# Reading a nanobody interface, swap by swap

The target is an XkdX family protein from Paenibacillus: MANLPFLVSTYARNITMFGNERLTPRDGFKGIPESYRSDVKSYAARNYDYDELDRALDKGWISRQELDDIMALKTEADPIIKLAT

The starting binder is a nanobody (VHH): QVQLVESGGGLVQAGGSLRLSCAASGSDLSDMRVGWYRQAPGKQRELVAAILSKSYAVYGDFVKGRFTISRGNAKNTVYLQMNSLSVEDTAVYYCAAGDKEDPGNQELYWGQGTQVTVSS

Computed backbone of the complex, before any changes:
Amino acid sequence: MANLPFLVSTYARNITMFGNERLTPRDGFKGIPESYRSDVKSYAARNYDYDELDRALDKGWISRQELDDIMALKTEADPIIKLAT
Amino acid sequence: QVQLVESGGGLVQAGGSLRLSCAASGSDLSDMRVGWYRQAPGKQRELVAAILSKSYAVYGDFVKGRFTISRGNAKNTVYLQMNSLSVEDTAVYYCAAGDKEDPGNQELYWGQGTQVTVSS
């Protein structure tokens, strides 16, 4: 079954903007369901700016690997990256 | 209106180093994504490095750890430190900048370029 869009956005906001949830089990949190993790990263890449994602890393709400995954998705269409062709 | 001026180019021996600067007026570079590009004669412009946030920078594959992009926050300047230069690095180097918070209709502002020439 497809993931519920409302839950995808709610998980993303709780992890990235409020820090009261985690993508994976850590810091005393159980993490979000594994089936939601990819969609939540994609949502964050589309909906939060570079500074908001940096802040989430600085706060420890996401790991370096989780930031790198989100940033790879975010930069795919960014003209500052795509100019090279 | 953001205006970008590159400096620090010149003639250098292979194996040498240069530091390029991209200075801005009209906007604060700390609020912008900033990239360095290069174009050699007869070749397409290619990404050298981009600093997208405090924690995230990307590099072109050909850089292979030789170059580092950084911000000089106090001077409204972005730097490209280039080490272990070879003749294949000879090109005009450009900086470009775009607003971090407006990804939709994003236009980039460009500098005029600075020549880097690496001699053997």

The site is mostly helical. The target offers acidic side chains, including D54, D58 and D78, alongside aromatic Y50 and nonpolar M71, P79, I80, I81 and L83. Below, residues not labelled as the target's belong to the nanobody, and numbering is sequential along each chain.

Nobody has measured binding here: every structure and outcome is a computer prediction. Each design is compared with the template, the best design so far.

## 1. What does L52I do in CDR2?

Prediction: It outperforms the start in silico by a wide margin and becomes the template.

Both side chains rest against target Y50 and I81. Isoleucine branches closer to the backbone and may fit this surface better, but the contacts don't explain so large a gain.

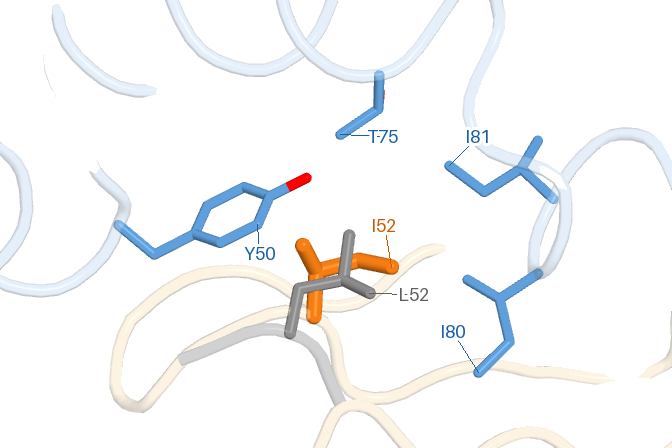
L52I, with the old side chain in gray, the new one in orange, and target Y50, T75, I80 and I81 in blue. The close-ups each come from a single predicted structure, whose polar contacts are dashed; only those that persist from model to model count as bonds in the text.

## 2. How does I52L + S55T + K100R fare?

Prediction: This design badly underperforms in silico.

Position 52 loses target I81, and T55 loses the backbone hydrogen bonds to target D54 and R64. In CDR3, arginine preserves the salt bridge to target D51. Given design 1, the return to leucine is a likely contributor.

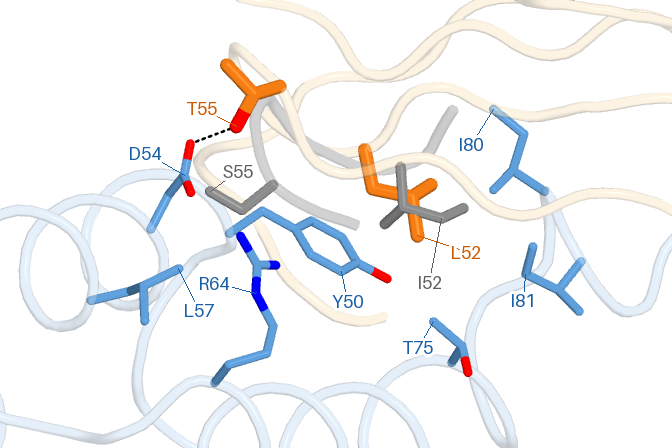
I52L and S55T near target Y50, D54, R64 and I81.

## 3. What about R33G + G35V + I52R?

Prediction: The trio underperforms heavily in silico.

No reliable binding pose emerges. In CDR1, glycine removes the side chain that pairs with target D78, and valine adds bulk near target I80. R52 brings charge to a largely nonpolar patch. Any of these could hurt.

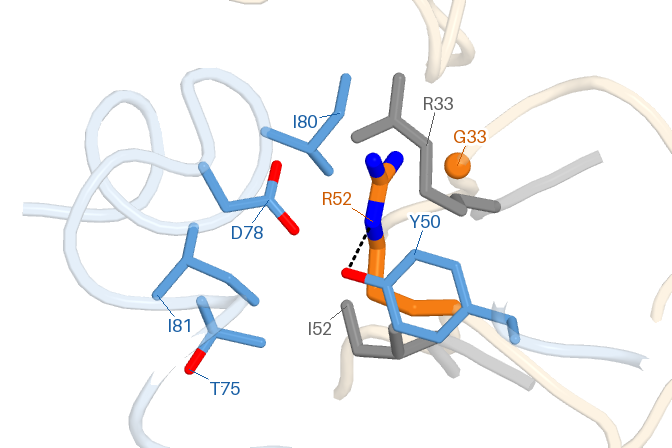
I52R and R33G with target Y50, D78, I80 and I81.

## 4. Does K100Y change the picture?

Prediction: It ties with the template in silico and is not kept.

Lysine's salt bridge to target D51 gives way to tyrosine packing against target Y50, apparently an even trade.

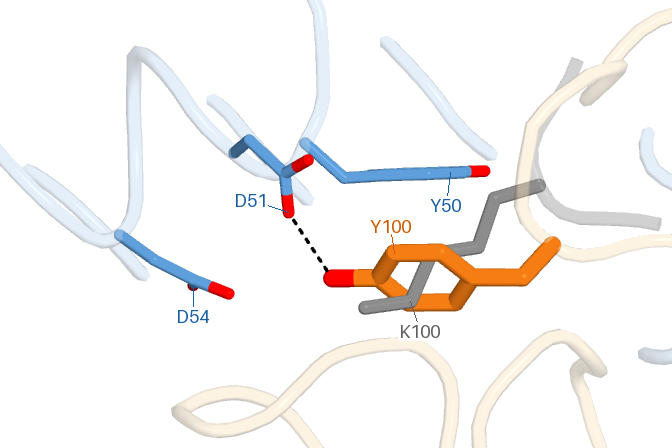
K100Y beside target Y50, D51 and D54.

## 5. Where does K54N + Q106M + L108I land?

Prediction: In silico, it underperforms the template.

N54 keeps a backbone hydrogen bond to target D54 but gives up a positive charge near an acidic surface. In CDR3, M106 loses a glancing contact with target P79, and I108 trades target P79 for L83. The cost can't be assigned to one swap.

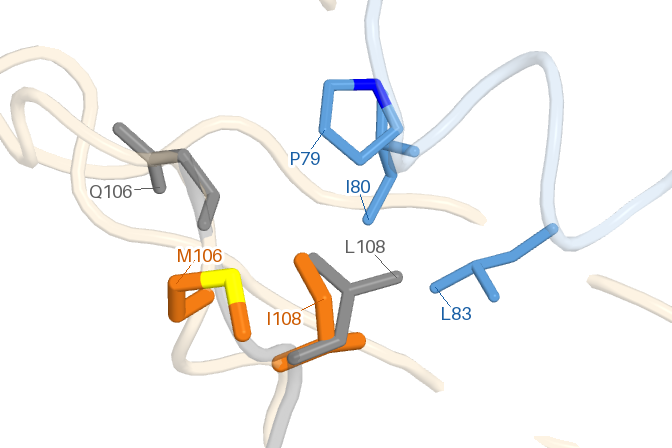
L108I and Q106M near target P79, I80 and L83.

## 6. What happens with S53T + D99Y?

Prediction: The pair outperforms in silico, and both swaps enter the template.

Threonine retains the hydrogen bond from CDR2 to target D54 and adds packing against it. Position 99 in CDR3 has no stable target contact before or after, though shedding a negative charge may suit this acidic site. Either swap could be responsible.

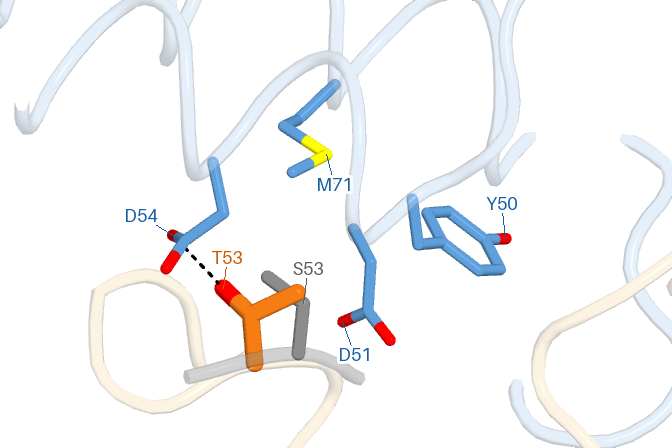
S53T among target Y50, D51, D54 and M71.

## 7. How does I52F + T53S + K100Y compare?

Prediction: It outperforms the template in silico and replaces it, carrying Y99 along.

Where I52 touches target Y50 and T75, the broader phenylalanine ring also reaches target D78, I80 and I81. S53 keeps the hydrogen bond to target D54, while Y100 exchanges target D51 for Y50. The ring's reach is a plausible explanation, although this design doesn't isolate it.

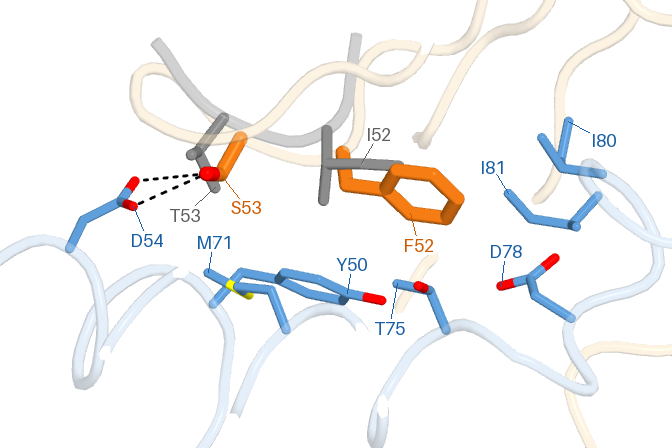
I52F and T53S with target Y50, D54, T75, D78, I80 and I81.

## 8. Does A96S matter?

Prediction: The result is about level in silico, so A96 stays.

At the base of CDR3, alanine and serine both only graze target I80, which probably leaves the added hydroxyl little to do.

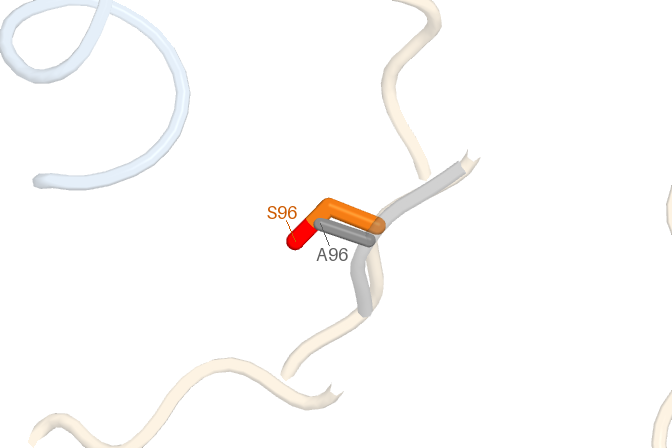
A96S, with no target residue close enough to draw.

## 9. What does F52L do by itself?

Prediction: Leucine underperforms phenylalanine in silico by a long way.

It holds on to target Y50 and T75 but loses target D78, I80 and I81. Framework L47 and CDR2's V58 also lose touch with target I81. This single swap shows that F52 matters to the prediction, perhaps because its ring fills the space and steadies nearby packing.

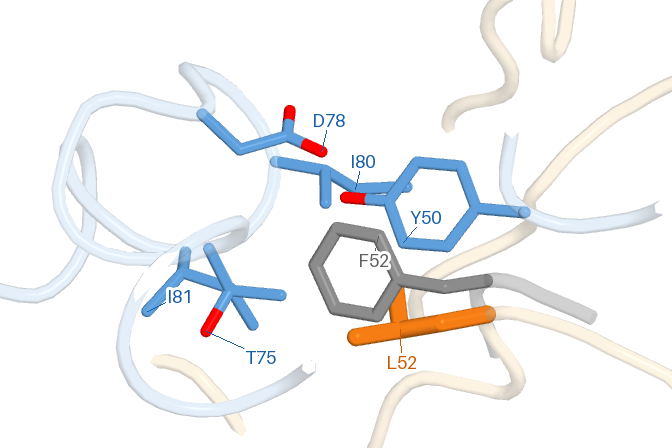
F52L facing target Y50, T75, D78, I80 and I81.

## 10. What comes of N105L + L108F?

Prediction: This CDR3 pair roughly matches the template in silico and is set aside.

F108 keeps target P79 and I80 and adds L83, while L105 brushes target P79, where asparagine had no stable contact. Extra nonpolar bulk seems to buy little here.

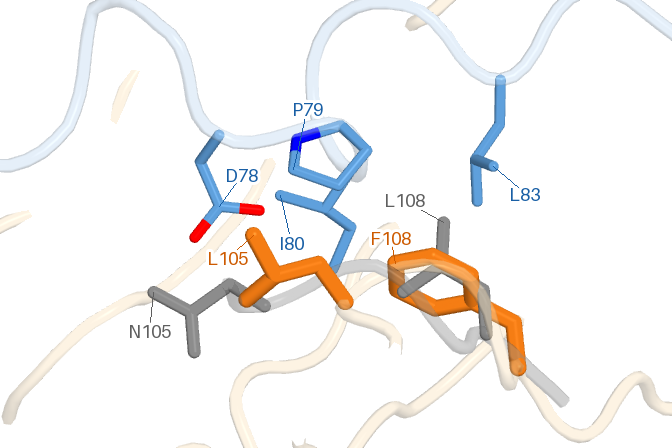
L108F and N105L near target P79, I80 and L83.

## 11. How about F52L + N105S?

Prediction: The combination strongly underperforms in silico.

L52 retains target I81 this time but still loses target D78 and I80. S105 picks up only a faint contact with target P79. As in design 9, losing the ring is the probable cause.

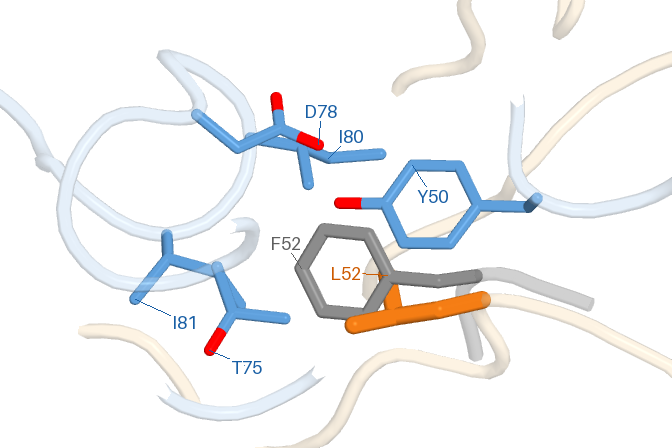
F52L beside target Y50, T75, D78, I80 and I81.

## 12. What follows from F52L + S53A + V58K?

Prediction: By a large margin, it underperforms in silico.

L52 keeps only target Y50. Alanine has no hydroxyl, so position 53 loses its hydrogen bond to target D54, and K58 sets a charged residue against nonpolar target I81 in place of valine. Since F52L alone is costly, the other swaps' share is unclear.

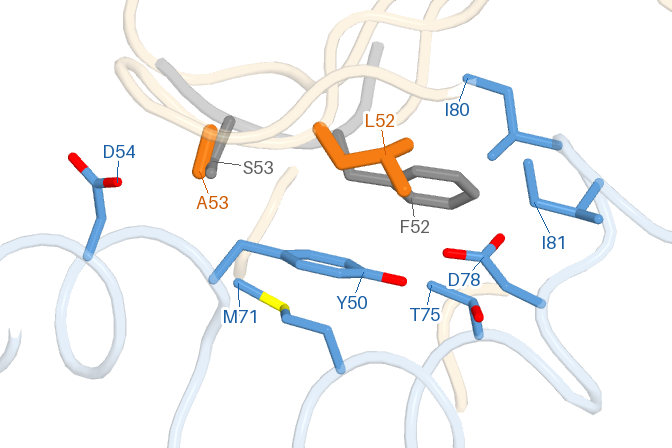
F52L and S53A with target Y50, D54, I80 and I81.

## 13. Where does R33Y + F52R + S55G rank?

Prediction: It underperforms the template severely in silico.

The nanobody can't be placed with confidence, so its new contacts are unknown. The swaps remove the charge that pairs with target D78, the ring against target Y50 and I81, and a hydroxyl that bonds to target D54.

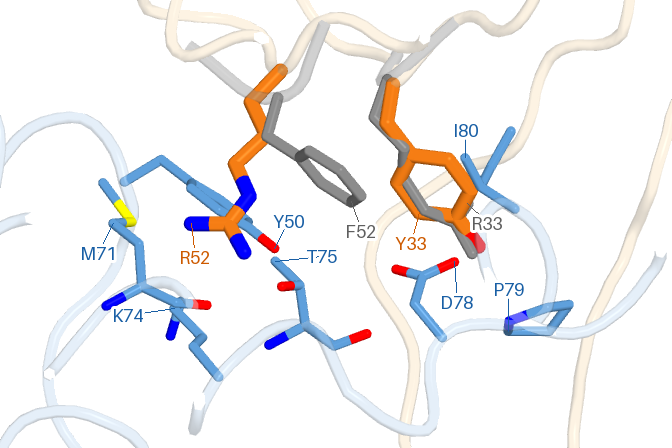
F52R and R33Y, laid onto the template's pose, near target Y50, T75, D78 and I80.

## 14. What does F52R + S55D bring?

Prediction: This pair also underperforms greatly in silico.

The pose is again uncertain, even with R33 intact. Arginine probably suits the nonpolar surroundings of position 52 poorly, and aspartate at 55 may repel target D54, serine's hydrogen bond partner.

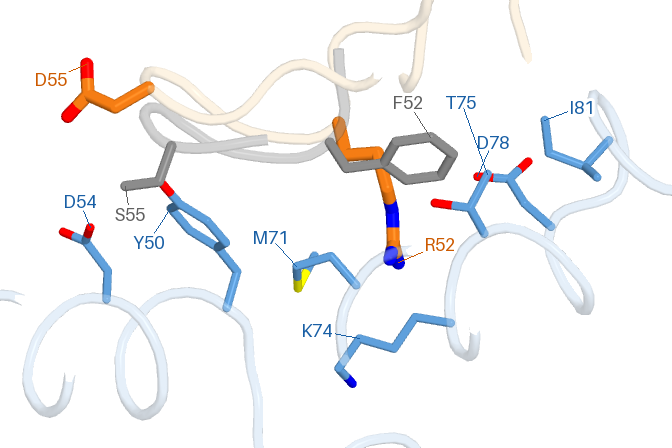
F52R and S55D with target Y50, D54, D78 and I81.

## 15. How does M32Y + F52L + G104Y do?

Prediction: In silico, it underperforms by a wide gap.

Positions 32 in CDR1 and 104 in CDR3 make no lasting target contact before or after, while L52 loses target D78 and I80. Rings added at these spots don't appear to replace the one at 52.

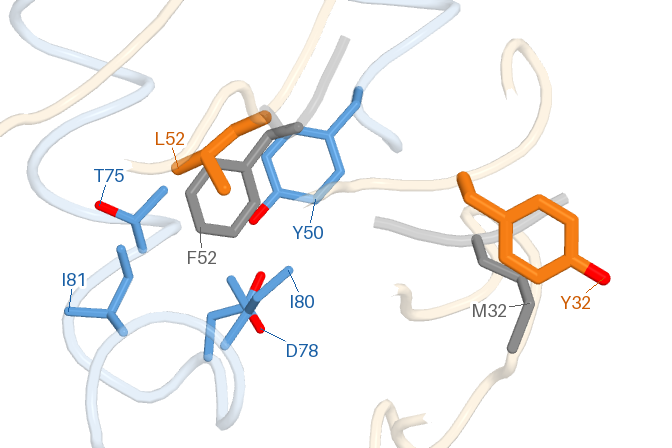
F52L and M32Y, shown with target Y50, T75, D78, I80 and I81.

## 16. What is the effect of Y100K + N105S?

Prediction: The design underperforms in silico.

Lysine still touches target Y50 and regains the salt bridge to target D51, while S105 skims target P79. These contacts don't explain the drop. Lysine and tyrosine tie in design 4, so the changed background or N105S may be responsible.

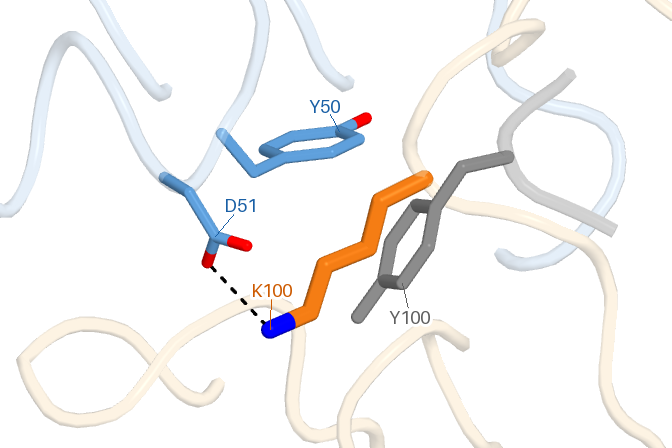
Y100K next to target Y50 and D51.

## 17. What does R33H do alone?

Prediction: Histidine sharply underperforms arginine in silico.

It still touches target I80 and adds target Y50, but the salt bridge to target D78 becomes a hydrogen bond. K54 also loses its salt bridge to target D58. Shorter and mostly uncharged, histidine probably lacks the reach and charge that suit this position.

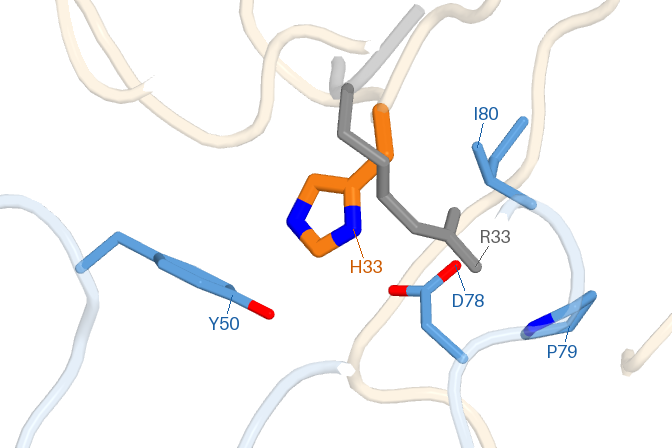
R33H near target Y50, D78, P79 and I80.

## What this target wants

Design 7 is the best overall, far outperforming the start in silico with the net swaps L52F + D99Y + K100Y.

Its sequence is: QVQLVESGGGLVQAGGSLRLSCAASGSDLSDMRVGWYRQAPGKQRELVAAIFSKSYAVYGDFVKGRFTISRGNAKNTVYLQMNSLSVEDTAVYYCAAGYYEDPGNQELYWGQGTQVTVSS

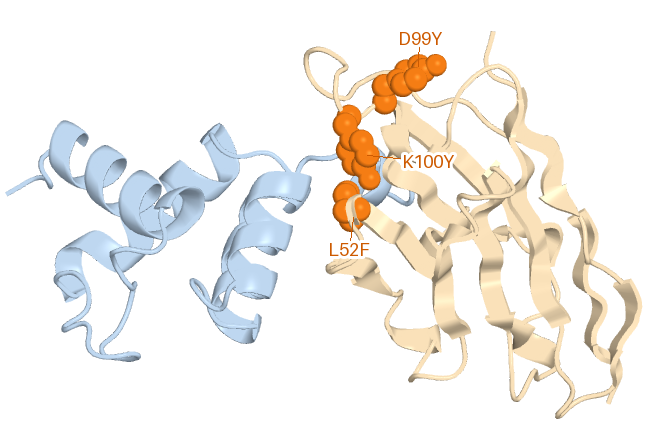
The final complex, with the target in pale blue, the binder in pale orange, and side chains that differ from the start as orange spheres.

The predictions most clearly favor phenylalanine at 52, spanning target Y50, T75, D78, I80 and I81, and arginine at 33, paired with target D78.

Around them, the confidently modelled interface uses small hydroxyl side chains at 53 and 55 for target D54, and lysine at 54 for target D58. Aromatic Y56 meets target D68 and M71, while Y37, L47, V58 and L108 cover the target's nonpolar stretch from P79 to I81. None of these roles is tested in isolation. Positions 96, 100, 105 and 108 look more tolerant, at least in some combinations.

The predictions argue against leucine at 52 and histidine at 33. Every design with arginine at 52 or without serine at 55 also fares poorly, though always alongside other swaps.